Biochemist: The target is a Fis family transcriptional regulator from Paraburkholderia, possibly a single domain of it: MTKALLLPMDRASASEQSLAIHLALVACRSGHGNGHLINELMRAVYLSWFLQRAGFGSRPVEQFRIAEYAVEATLARAHECGEWRLPGDTIDDFEALVALYDSQLAGVPLHEVLAAERKLRAFLAGNASSPISMKA

The starting design is a 70-residue minibinder: MSRKIDDPAERAAIMREYALEQLEIGERLGASRDLVIRVLGKYAPYFLGFDPDDVPSEEEFQAFVRRVLQ

Computed backbone of the complex, before any changes:
Amino acid sequence: MTKALLLPMDRASASEQSLAIHLALVACRSGHGNGHLINELMRAVYLSWFLQRAGFGSRPVEQFRIAEYAVEATLARAHECGEWRLPGDTIDDFEALVALYDSQLAGVPLHEVLAAERKLRAFLAGNASSPISMKA
Amino acid sequence: MSRKIDDPAERAAIMREYALEQLEIGERLGASRDLVIRVLGKYAPYFLGFDPDDVPSEEEFQAFVRRVLQ
């Protein structure tokens, strides 16, 4: 049992989570998003950040900040005028980040994913505005 | 102000667009066509704006996806 946590999650489960995030991205890119889908994208950004901080990935911190900005801008626009669409100039960076997340889900030991989920829960329960540091 | 997409032809066209892109992503990830369709059946109603009380079953939505891909 504990040895299973040293391995990545099973391939079908990883693929399912990746496909769900890509579906959320295409919907929000296309203007058919909603609050649930934007929340799923936010979770992916922060989980990917925590996994990179744990040693799994090497993307510039600016790419995480751009993706976070995209989510925040979408939430603000949805609040103001009901439009659930990611800013067009953030899409390439967001897609690159989701590609990192795909590789993390496929290759990162399961216990590290669980640890990242705990860090996300702690962030959401706290008062910080962002878990992403400028000097990663 | 998001609304359910009520027009059947518009719903089918959007679903076909998303399914084709998801099949390309699935191929890159090594996911089977059946897994892609299952994920669409599970998650796609959320972005088509169905009310929680009026969501098709996963199996019904999978059948819809298969029809729009034909």

Where do they meet?

Structural biologist: Every structure and binding outcome here is computed, not measured. Two binder helices cover a mostly helical patch around the target's Leu19, Leu23 and Val26. At its rim, binder Glu21, Arg28 and Lys42 form salt bridges with target Arg29, Asp102 and Glu16, respectively.

Biochemist: With that design as the current lead, what does V39I do?

Structural biologist: Predicted affinity falls. On the binder's second helix, either side chain rests against target Glu16 and Leu19, but with isoleucine, binder Ile25 loses touch with that leucine. The extra methyl group may disturb the neighboring packing.

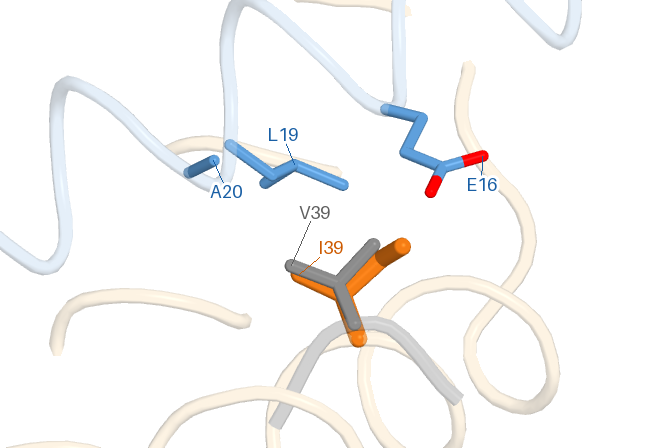
V39I beside target Glu16, Leu19 and Ala20, with the old side chain gray, the new one orange and target residues blue. Each close-up shows one of several predicted models, with close polar atoms joined by dashes; the description keeps to bonds found in a majority of the models.

Biochemist: What about I25L?

Structural biologist: It comes out behind in the prediction. This first-helix position still meets target Leu19 and His22, while binder Glu21 slips off target Val26. The two side chains are isomers, so shape probably matters here.

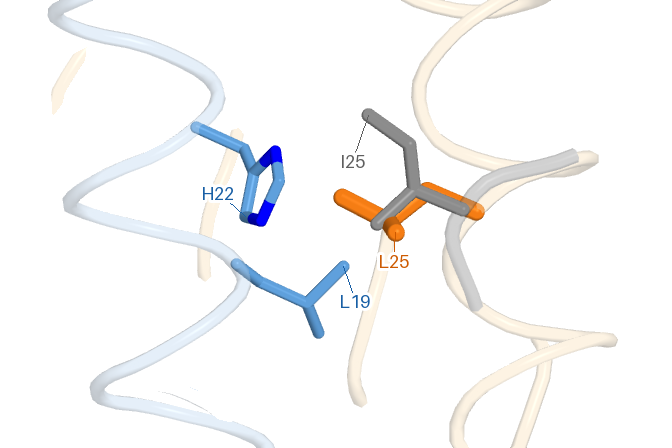
I25L with target Leu19 and His22.

Biochemist: And R28Y/L40R?

Structural biologist: Computed binding goes down sharply, and the binder cannot be placed reliably. Tyrosine cannot replace the salt bridge to target Asp102, and arginine brings a charge where binder Leu40 covered target Leu23. Either could be responsible.

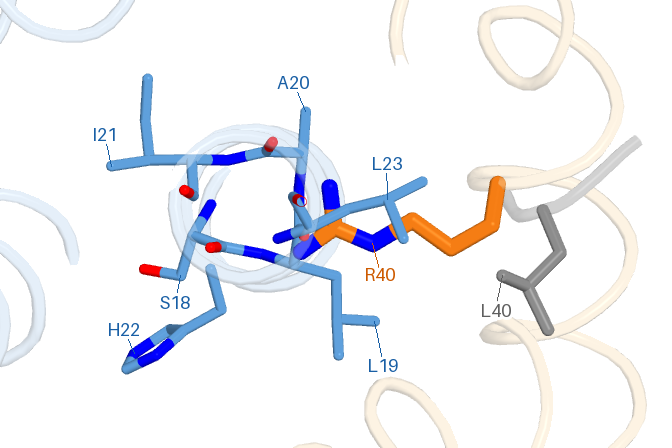
L40R overlaid on the earlier design's pose, near target Leu19, Ala20 and Leu23.

Biochemist: How does L35G/V39K fare?

Structural biologist: It is expected to hurt badly, and no dependable binding arrangement emerges. Both original second-helix residues lay against target Leu19. Glycine removes a side chain and tends to loosen helices, while lysine adds charge, so the pair plausibly spoils that hydrophobic cover.

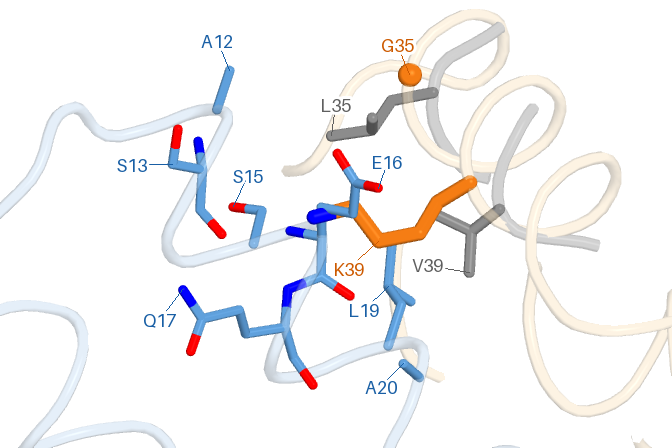
L35G/V39K superimposed on the earlier design's pose, near target Ser15, Glu16 and Leu19.

Biochemist: What happens with G30L/Y46D?

Structural biologist: Predicted affinity falls steeply, leaving the binder's placement uncertain. Its loop residue Gly30 had no consistent target contact, and its second-helix Tyr46 only grazed target Asn34, so contacts explain little. The loop may need glycine's flexibility, or position 46 may prefer a ring.

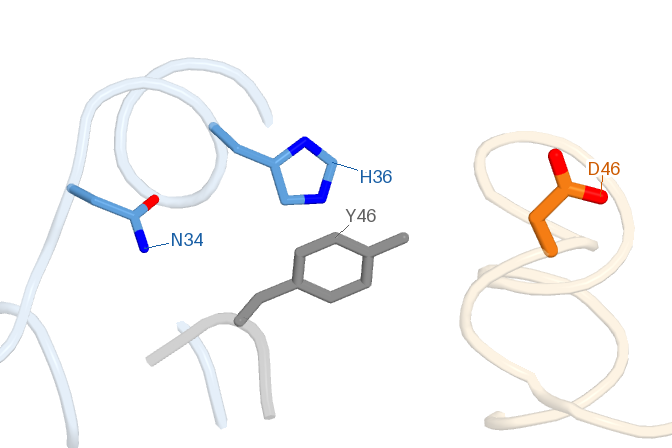
Y46D laid onto the earlier design's pose, with target Asn34 and His36.

Biochemist: And I14V/Q22M?

Structural biologist: This variant comes out ahead in the prediction and becomes the current lead. Both positions are on the first helix, where Val14 keeps the contact with target His32. Binder Gln22 touched target Leu23 and hydrogen-bonded to the Leu19 backbone; methionine gives up that bond and nestles against Leu19, His22 and Leu23. A flexible nonpolar chain may suit that surface, though neither substitution is tested alone.

Elsewhere, binder Tyr18 gains packing with target His32, and binder Leu35 with target Ser15. Binder Ile25 leaves target Leu19, and binder Arg28 loses its salt bridge.

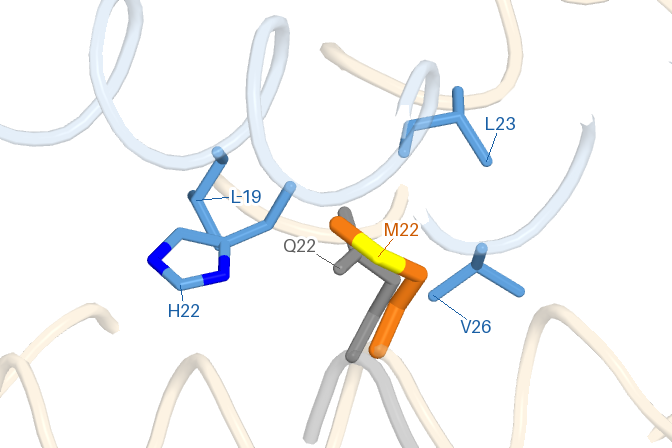
Q22M among target Leu19, His22, Leu23 and Val26.

Biochemist: What does S2A do on that background?

Structural biologist: Computed binding is essentially unchanged, so the current lead stays. Either residue in this terminal loop merely brushes target Gly33 and Asn34, suggesting the hydroxyl contributes little.

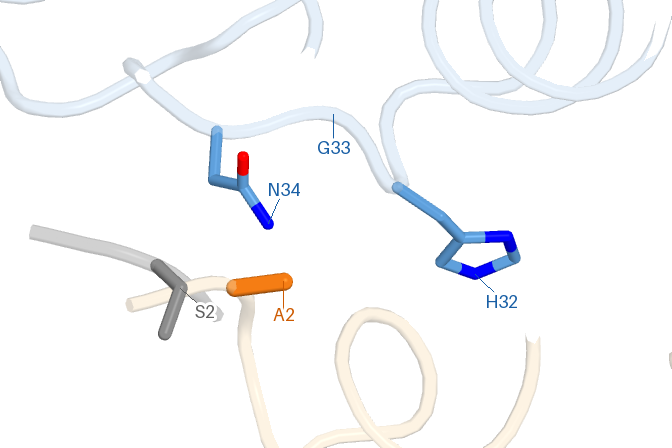
S2A near target His32, Gly33 and Asn34.

Biochemist: How about Y46R?

Structural biologist: That is expected to hurt. In the current lead, Tyr46 lies against target His36 and Leu37, whereas arginine only skims target Asn34. The ring probably offers a packing surface that a flexible, charged chain lacks.

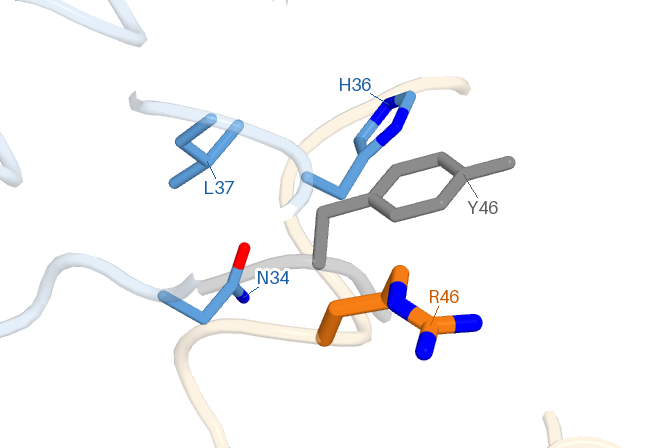
Y46R with target Asn34, His36 and Leu37.

Biochemist: And Y43N?

Structural biologist: Predicted affinity rises, and Y43N joins I14V/Q22M in the current lead. On the second helix, tyrosine met target Ala20, while asparagine meets target Leu23. Binder Val39 now reaches that alanine, and binder Leu35 reaches target Glu16. Removing the bulky ring may let the helix settle more snugly.

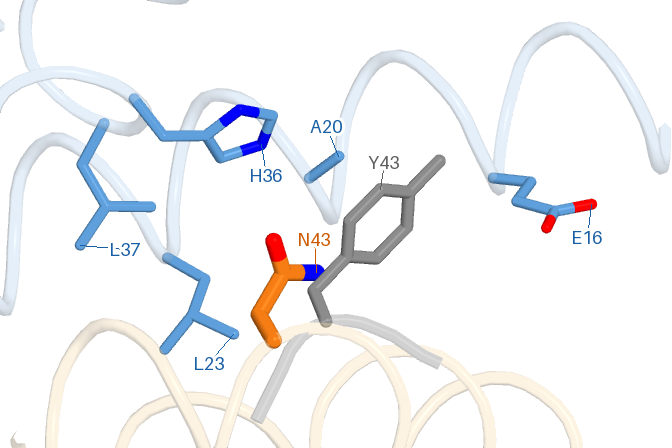
Y43N with target Glu16, Ala20, Leu23, His36 and Leu37.

Biochemist: What comes of M22F/V36L?

Structural biologist: It finishes far behind in the prediction. Phenylalanine keeps target Leu19 and Leu23 but loses His22. Position 36, on the second helix, still touches target Leu19, while binder Val39 loses target Ala20. Both substitutions add bulk, so crowding is plausible.

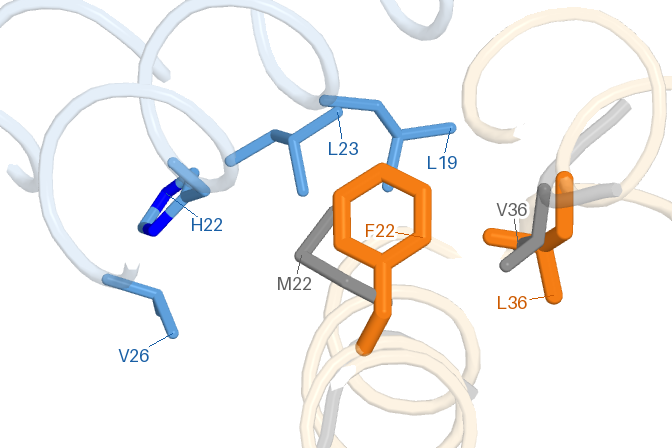
M22F/V36L beside target Leu19, His22 and Leu23.

Biochemist: And I25Y?

Structural biologist: Computed binding drops a long way. Tyrosine retains isoleucine's contact with target His22 and even adds a hydrogen bond to target Asp102, so the contacts don't account for it. The ring may fit poorly; an extra hydrogen bond guarantees nothing.

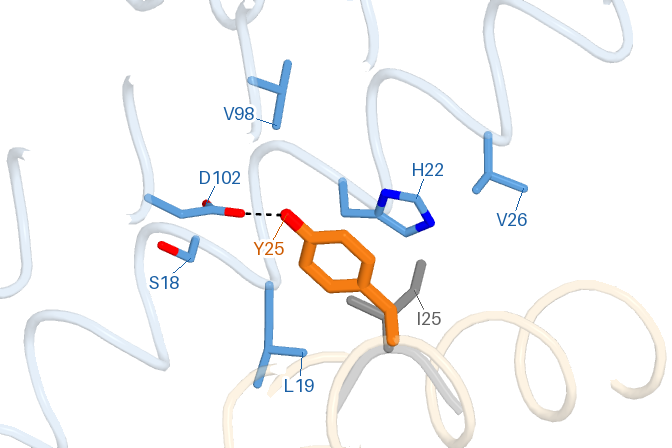
I25Y near target Leu19, His22 and Asp102.

Biochemist: What about V14I/L35M?

Structural biologist: Predicted affinity holds about level, and neither substitution is kept. The restored isoleucine touches target His32 as valine does. Methionine preserves leucine's contacts with target Ser15, Glu16 and Leu19 and adds Ala12, while binder Ala31 picks up target Leu19. The wider footprint brings no evident benefit.

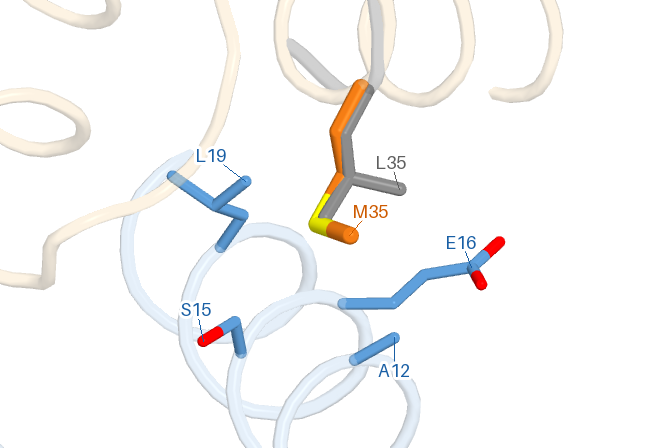
L35M with target Ala12, Ser15, Glu16 and Leu19.

Biochemist: How does V39M/F47T compare?

Structural biologist: The pair is expected to hurt greatly. Methionine holds target Leu19 but gives up Glu16 and Ala20. Further along the second helix, threonine keeps phenylalanine's contact with target Leu23 and adds Ala27 and Leu37. However, binder Tyr18, Leu35 and Asn43 lose target Ser30, Ser15 and Leu23, respectively. That suggests a broader shift, which either substitution might cause.

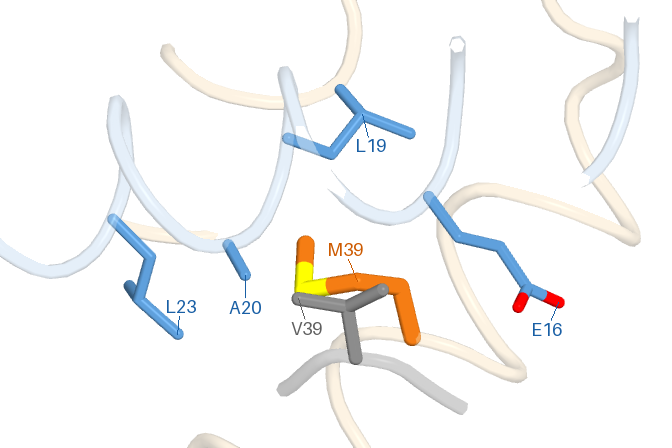
V39M beside target Glu16, Leu19, Ala20 and Leu23.

Biochemist: And Y18S?

Structural biologist: There is a large fall in predicted affinity. From the first helix, Tyr18 spans target Val26, Ala27, Ser30 and His32, and hydrogen-bonds to that histidine. Serine scarcely reaches the valine, so its hydroxyl seems no substitute for the ring's length and surface. A new contact between binder Phe47 and target Ala27 doesn't compensate.

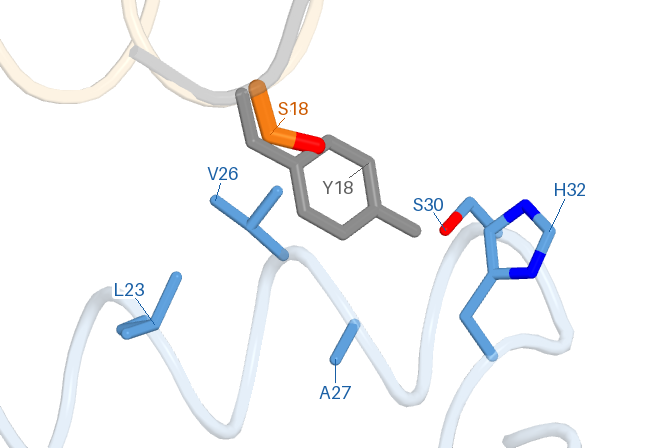
Y18S with target Val26, Ala27, Ser30 and His32.

Biochemist: What does R3E/M22S do?

Structural biologist: It comes out far behind in the prediction. Loop position 3 has no lasting target contact either way. Serine loses methionine's contact with target His22 and only grazes Leu19 and Leu23. Binder Leu29 gains target Ser18, but binder Tyr18, Leu35 and Asn43 all lose some packing. A gap at position 22 is a likely cause, although the charge reversal could contribute.

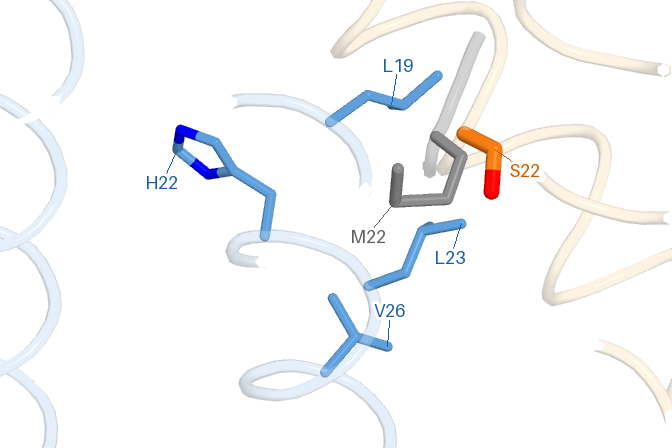
M22S among target Leu19, His22, Leu23 and Val26.

Biochemist: And M22F alone?

Structural biologist: Computed binding goes down heavily, even without V36L. The ring touches target Leu19, His22 and Leu23, just as methionine does. Yet binder Leu35, Val39 and Leu40 lose target Ser15, Ala20 and Leu23, respectively, while binder Leu29 and Phe47 gain target Ser18 and Ala27. The rigid ring may be displacing the second helix.

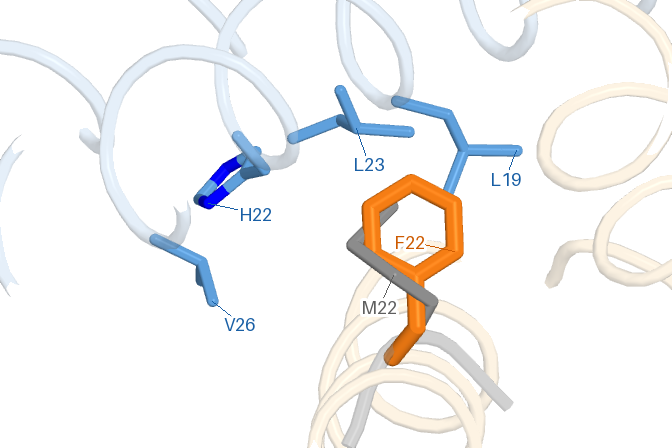
M22F with target Leu19, His22, Leu23 and Val26.

Biochemist: Which design is best overall?

Structural biologist: The one carrying I14V/Q22M/Y43N, which is far ahead of the start in the prediction and has a confidently modelled interface: MSRKIDDPAERAAVMREYALEMLEIGERLGASRDLVIRVLGKNAPYFLGFDPDDVPSEEEFQAFVRRVLQ

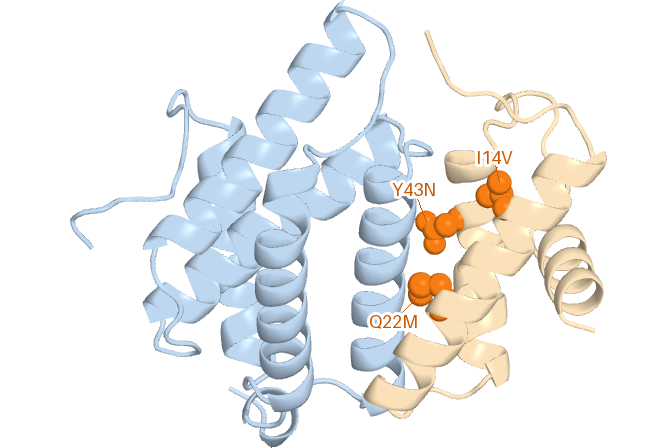
The whole final complex, with the target pale blue, the binder pale orange and side chains that differ from the start as orange spheres.

Biochemist: So what does this target want from a binder?

Structural biologist: The predictions favor closely fitted, mostly nonpolar cover over target Leu19, His22 and Leu23. On the binder's first helix, that means flexible methionine at 22 and isoleucine at 25, with Tyr18 stretching toward target His32. On the second, they favor compact valine at 39, asparagine over tyrosine at 43, and tyrosine at 46 against target His36 and Leu37. Binder Leu29, Leu35, Val36, Leu40 and Phe47 complete the hydrophobic face, while Glu21 and Arg38 pair with target Arg29 and Glu16 at the rim.

The predictions argue against aromatic bulk at binder positions 22 and 25, serine at 18, arginine at 46, and even the conservative I25L and V39I. Less certainly, since the evidence comes from paired substitutions, they also disfavor very small residues at 22 or 35 and positive charge at 39 or 40.